# Fitting a nanobody to a greasy, charged antitoxin surface

Leucines, phenylalanines and a methionine share this binding site with lysines, an arginine and a glutamate. A binder has to cover the greasy side chains without stranding the charged ones beside them. The target is an antitoxin Xre/MbcA/ParS-like toxin-binding domain-containing protein from Vibrio ishigakensis, and the binder is a nanobody. Every structure and outcome here comes from computation, and none is confirmed by experiment.

Target sequence: MQSQLDKSIQILSTWGANASQVEAILTSEFIQSELETRTKHIIAIQECLELLFSEQKRRVEFMAKKNKSALFPTKKPLEIISSGSLHDLEEVHAKVRSMVCI

Starting nanobody: QVQLVESGGGLVQAGGSLRLSCAASGSILRILEMGWYRQAPGKERELVAAISIIFDDTYYADSVKGRFTISRDNAKNTVYLQMNSLKPEDTAVYYCAARTRRSSSDYWGQGTQVTVSS

Residues are numbered sequentially along each chain, not by an antibody scheme. Mutations are always in the nanobody, and each trial builds on, and is compared with, the best design so far.

## CDR2 and the target's lysine loop

Trial 1 combines I54->L, F55->L and D57->G. I54 packs against target F62 and S69, with a backbone hydrogen bond to target K68. F55 lies among target F53, R58, E61, F62 and K66, and D57 forms salt bridges with target R58 and K66. The result is a large predicted loss, with no reliable pose. An aromatic ring and a charge disappear together, so the blame cannot be assigned.

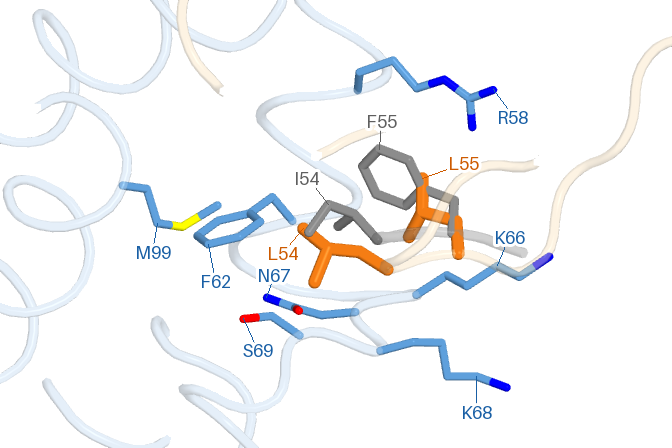
F55->L and I54->L, laid onto the earlier pose near target F62, K66 and K68, with old side chains gray, new ones orange and target residues blue. The close-ups each come from a single predicted structure, whose polar contacts are dashed; the text counts only contacts that most of the models share.

Trial 2 makes D56->N, at an aspartate that pairs with target K68. It underperforms badly in silico and cannot be placed with confidence. Asparagine has nearly the same shape, so the missing negative charge near this lysine-rich loop is a plausible cause.

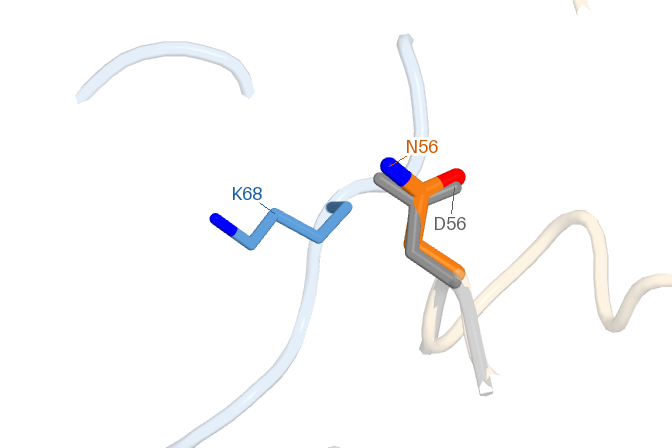
D56->N beside target K68.

Trial 3 makes I53->L, where the isoleucine only grazes target K68. This is a predicted gain, and L53 is carried forward. The leucine merely brushes target K68 and S69, but its surroundings shift. I54 trades target S69 for target F53, and framework R72 hydrogen-bonds to the target's K68 backbone. The change in branching may reseat the loop. D56 loses its salt bridge, so that pairing alone cannot explain trial 2.

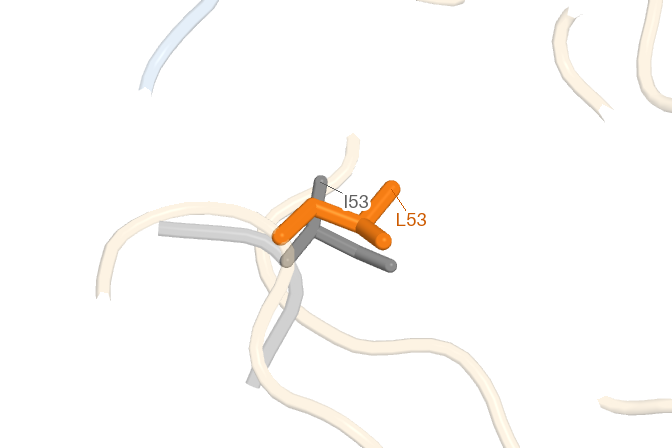
I53->L, with no target residue close enough to be drawn.

## CDR1 and the target's C-terminal end

Trial 4 pairs S27->Y with R30->S. S27 has no steady contact, while R30 rests on target M99. The pair outperforms the best design so far in silico, and both mutations stay. Y27 hydrogen-bonds to the backbone of target S98 and packs against target C101, S30 sits lightly nearby, and framework N74 picks up target A70. Tyrosine's reach probably helps, though the two mutations are not tested separately.

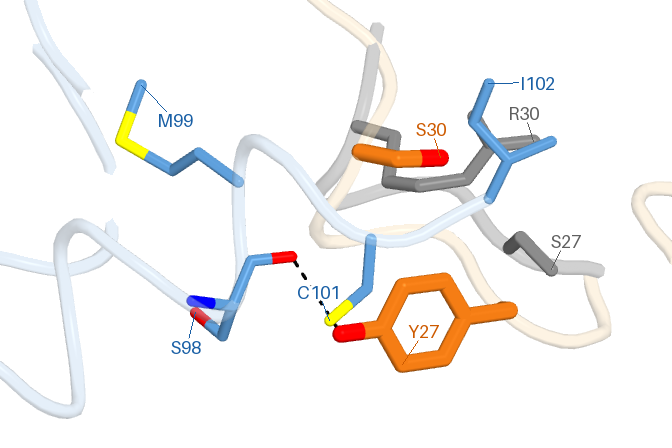
R30->S and S27->Y near target S98, M99, C101 and I102.

## The tip of CDR2

Trial 5 makes F55->N. The phenylalanine packs against target F53, R58, E61 and F62, and its backbone hydrogen-bonds to target K66. The mutation is predicted to destabilize the complex severely, and no dependable pose emerges. A small amide probably cannot fill a pocket lined by aromatic rings and the carbon stems of charged residues.

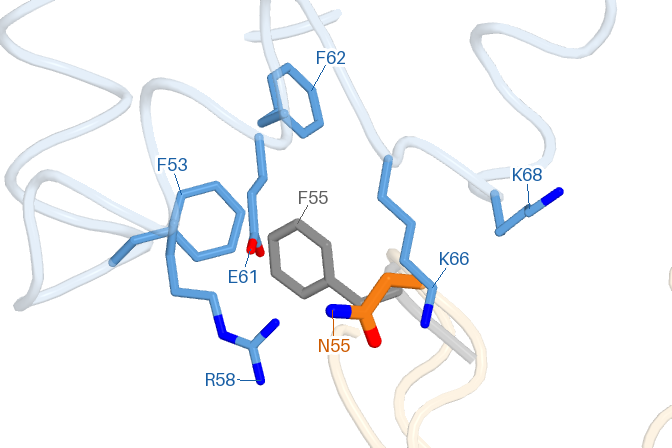
F55->N, laid onto the earlier pose among target F53, R58, E61 and F62.

Trial 6 puts a different ring in that same pocket with F55->H. The predicted loss is again large, and the binding mode uncertain. Histidine is flat but smaller and more polar, which suggests that a ring alone is not enough.

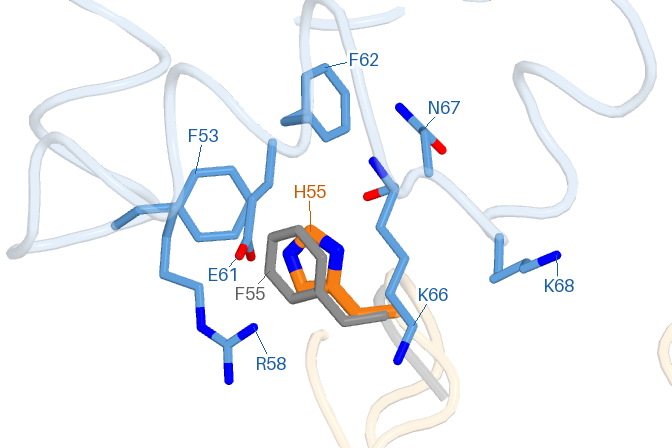
F55->H, laid onto the earlier pose beside target F53, F62 and K66.

Trial 7 combines F55->W, D57->E and Y107->F. F55 occupies its pocket, D57 pairs with target R58 and K66, and Y107 in CDR3 skims target I102. The variant falls far behind in silico, with no convincing pose. Tryptophan may be too bulky or glutamate too long, but this trial cannot separate its three mutations.

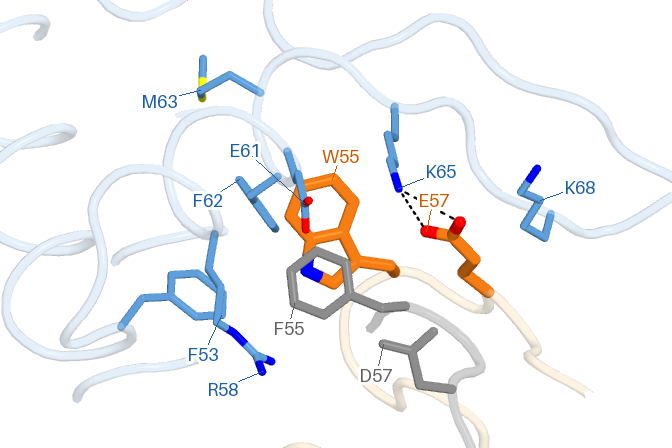
F55->W and D57->E near target F53, R58, E61 and F62.

## CDR3 and the target's leucines

Trial 8 brings together L29->W, R101->H and S105->G. L29, in CDR1, packs against target L71. R101 lies against target V100 and hydrogen-bonds to its backbone, while S105 has no lasting contact. The set is predicted to stabilize the complex, and all three are kept. W29 reaches target S98 as well as L71. H101 gives up the hydrogen bond but covers target L51, L52 and V100, and G105 stays clear of the target. Broader coverage of nonpolar surface is a likely reason, although no mutation earns the credit alone.

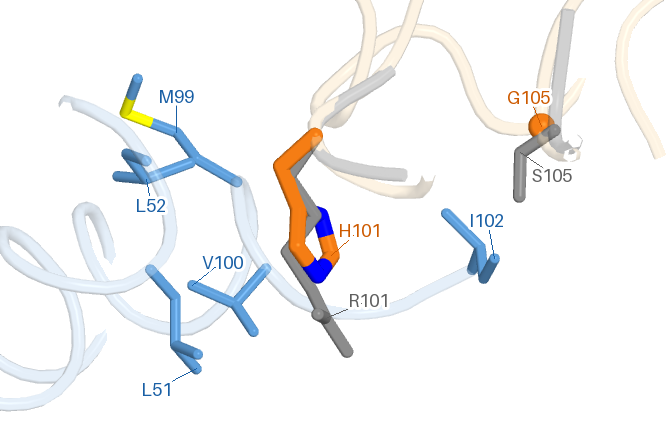
R101->H and S105->G, with target L51, L52, M99, V100 and I102.

Trial 9 makes T100->M and H101->L. T100 brushes target I102, and H101 covers target L51, L52 and V100. A large predicted loss follows. L101 touches the same residues as the histidine, but M100 finds no steady partner and R102 loses its packing against target I102. The contacts hardly explain so big a drop, but extra hydrophobicity evidently offers no guarantee here.

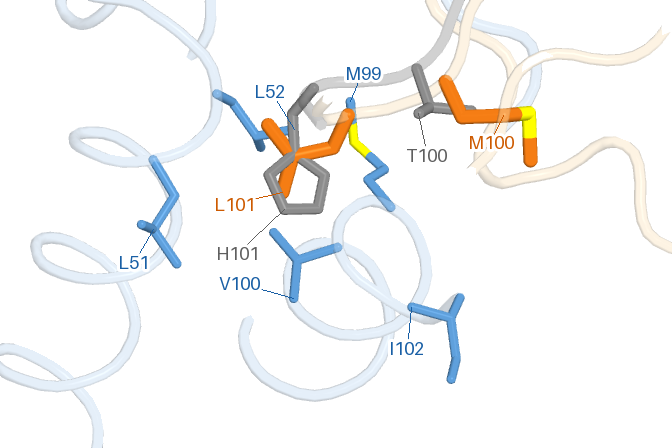
H101->L and T100->M near target L51, L52, V100 and I102.

## The CDR2 aspartates and the CDR1 rings

Trial 10 makes D57->H, replacing the partner of target R58 and K66. It underperforms by a wide margin in silico. H57 only skims target R58, E61 and K66, and F55 exchanges its backbone hydrogen bond to target K66 for packing. A mostly neutral ring cannot replace the salt bridges, and it seems to disturb its neighbor too.

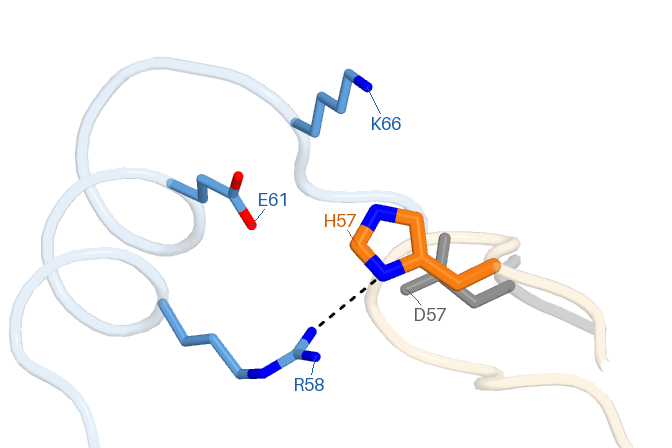
D57->H beside target R58, E61 and K66.

Trial 11 pairs Y27->R with D56->E. Y27 hydrogen-bonds to target S98 and packs against target C101 and I102, while D56 leans on target K68. The outcome is a predicted loss. R27 hydrogen-bonds to the backbone of target S98 and C101 and still touches I102, and E56 keeps its lysine contact. However, D57 loses its salt bridge to target K66, and I54 swaps target M99 for S69. Those shifts in CDR2 may outweigh the new hydrogen bond.

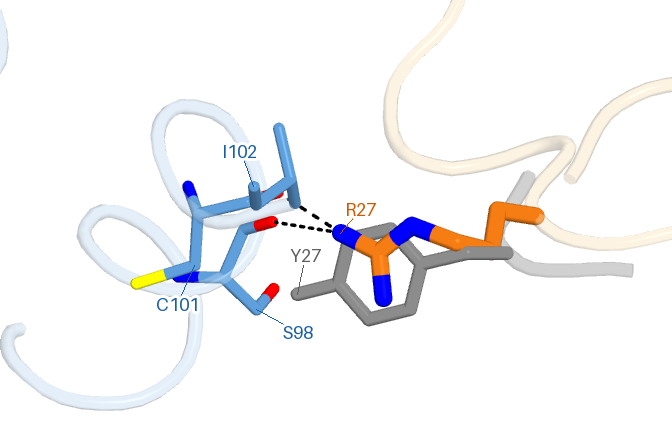
Y27->R against target S98, C101 and I102.

Trial 12 makes D57->G alone, removing the side chain that bridges target R58 and K66. This is predicted to destabilize the complex, though less than histidine does. G57 makes no steady contact. Both substitutions forfeit the charge, but glycine perhaps costs less because it adds no bulk to accommodate.

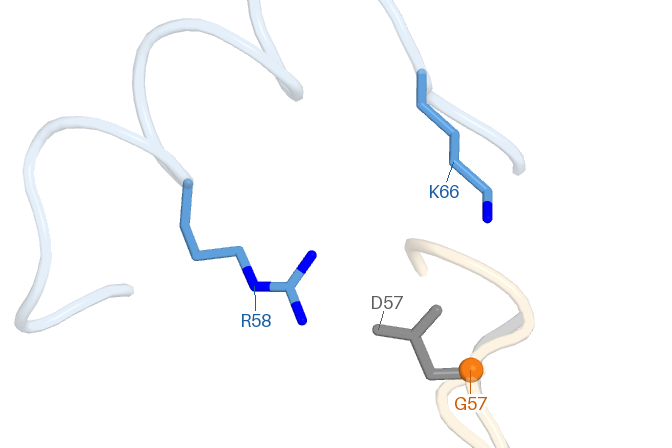
D57->G near target R58 and K66.

Trial 13 returns CDR1 to its starting sequence with Y27->S, W29->L and S30->R. Y27 holds target S98, C101 and I102, W29 spans target L71 and S98, and S30 lightly touches the target's C-terminal end. The predicted loss is large. S27 loses contact, L29 keeps only target L71, and R102 slips off target I102. R30 hydrogen-bonds to the backbone of target C101, apparently too little to compensate. The CDR1 mutations therefore seem to matter as a group.

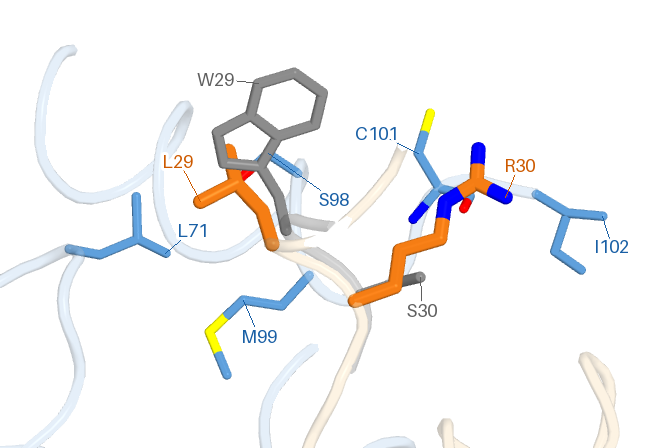
S30->R and W29->L near target L71, S98, M99 and C101.

Trial 14 combines W29->P, S30->G and F55->G. W29 rests on target L71 and S98, S30 grazes the C-terminal end, and F55 fills the pocket at target F53 and F62. The variant underperforms heavily in silico and has no trustworthy pose. Two large rings vanish at once, and proline and glycine may also reshape the loops.

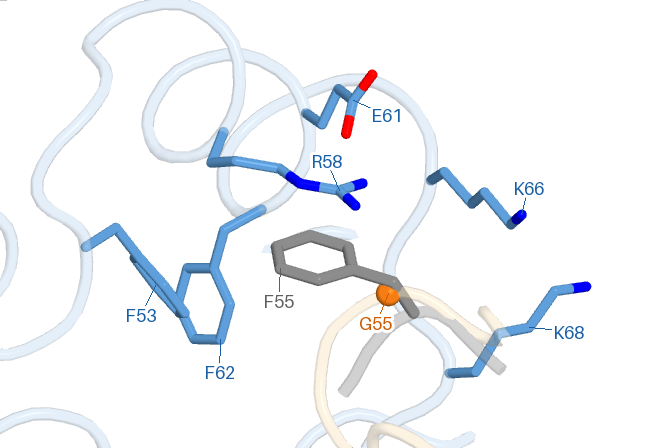
F55->G, laid onto the earlier pose among target F53, R58, E61 and F62.

## Across the three loops

Trial 15 makes L32->F, T100->Y and Y107->D. L32 packs against target L52, while T100 and Y107 each brush target I102. Together they give a large predicted loss. F32 adds target F53 and M99, Y100 packs against target I102, and D107 makes no steady contact. W29, S30 and I54 gain contacts too, but Y27 loses its hold on target S98 and C101. The added bulk may displace a useful interaction, so touching more residues need not mean a better fit.

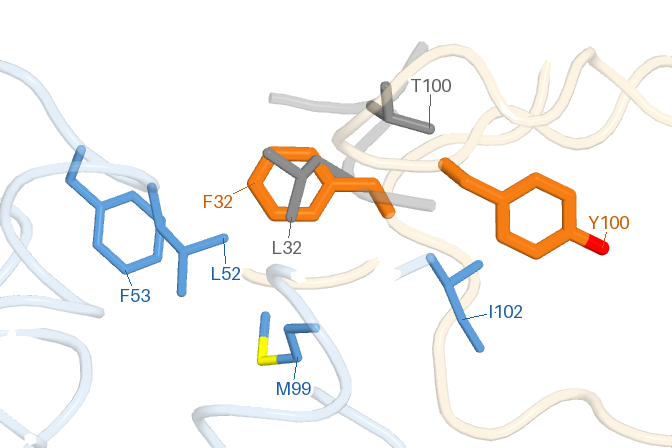
L32->F and T100->Y near target L52, F53, M99 and I102.

Trial 16 pairs L32->K with D57->Y, altering the contact with target L52 and the salt bridges to target R58 and K66. The pair is predicted to destabilize the complex greatly, leaving its pose unresolved. Either mutation could be responsible, since one puts a charge against a leucine and the other removes an acid from between basic residues.

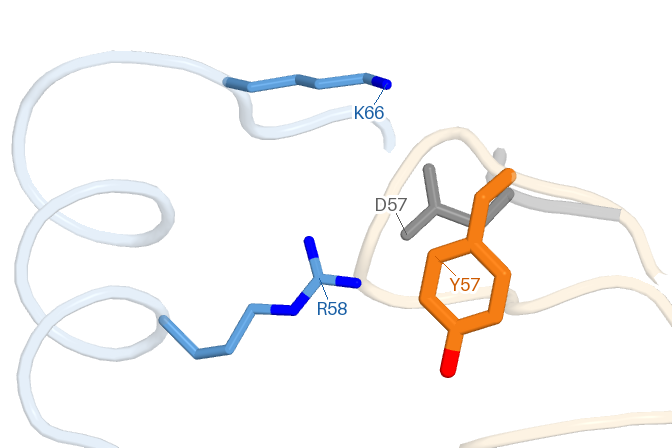
D57->Y, laid onto the earlier pose beside target R58 and K66.

Trial 17 combines D57->G with Y107->N. D57 again starts paired with target R58 and K66, and Y107 just reaches target I102. The predicted loss is large, and no pose is credible. D57->G alone is milder in trial 12, so Y107 seems to matter more than its faint contact suggests, perhaps by supporting CDR3.

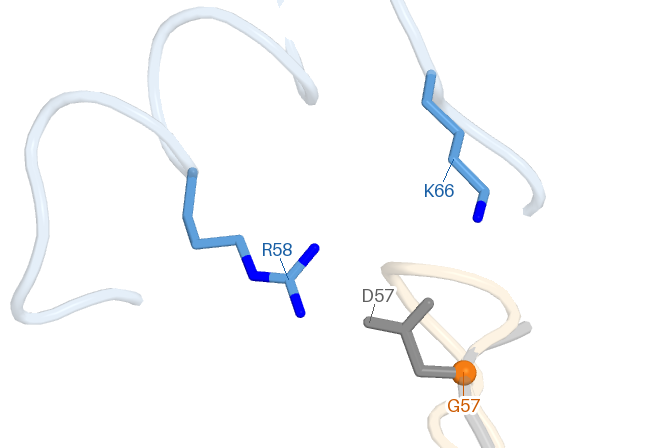
D57->G, laid onto the earlier pose near target R58 and K66.

Trial 18 makes Y27->F, D57->Y and R102->L. Y27 holds target S98, C101 and I102, D57 bridges target R58 and K66, and R102 packs against target I102. In silico the variant trails far behind and cannot be confidently positioned. The lost charge at 57 is a suspect, and it obscures any effect of removing the tyrosine hydroxyl or the arginine.

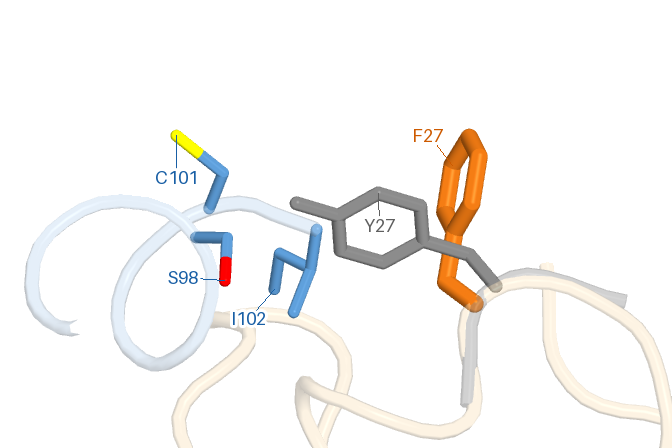
Y27->F, laid onto the earlier pose against target S98, C101 and I102.

Trial 19 makes F55->L on its own, in the pocket formed by target F53, R58, E61 and F62. It brings a large predicted loss and no reliable pose. Leucine is hydrophobic but smaller and not flat, so the pocket appears to select for shape as well as greasiness.

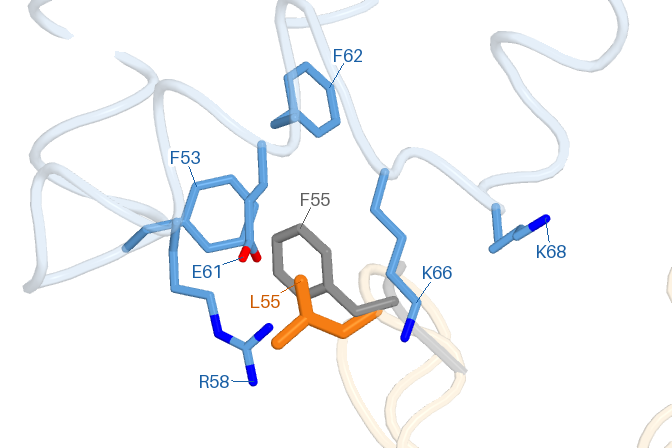
F55->L, laid onto the earlier pose among target F53, R58, E61 and F62.

## What this target wants

The best design overall comes from trial 8 and carries S27->Y, L29->W, R30->S, I53->L, R101->H and S105->G. It far outperforms the starting nanobody in silico, and its interface is predicted with confidence.

Final nanobody: QVQLVESGGGLVQAGGSLRLSCAASGYIWSILEMGWYRQAPGKERELVAAISLIFDDTYYADSVKGRFTISRDNAKNTVYLQMNSLKPEDTAVYYCAARTHRSSGDYWGQGTQVTVSS

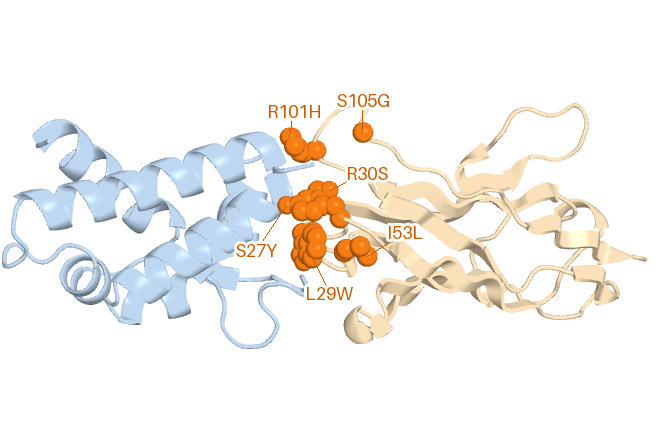
The final complex, with the target pale blue, the nanobody pale orange and side chains that differ from the start as orange spheres.

The predictions favor a CDR2 built around phenylalanine at 55, seated against target F53 and F62, and aspartate at 57, facing target R58 and K66. They also favor leucine at 53 and keeping aspartate at 56. Alongside these, I54 packs against target F53, F62 and M99, while its backbone and framework R72 and N74 hydrogen-bond to the backbone of target K68.

In CDR1, the favored combination is tyrosine at 27 against the target's C-terminal end, tryptophan at 29 over target L71 and S98, and a small serine at 30, with L32 left on target L52. In CDR3, it is histidine at 101 across target L51, L52 and V100, with R102 on target I102. Support for these choices comes from grouped mutations, so each is less certain individually.

The predictions argue against smaller or more polar residues at 55 and against removing the charge at 56 or 57. More tentatively, they discourage adding bulk at 32 and 100 or replacing Y107.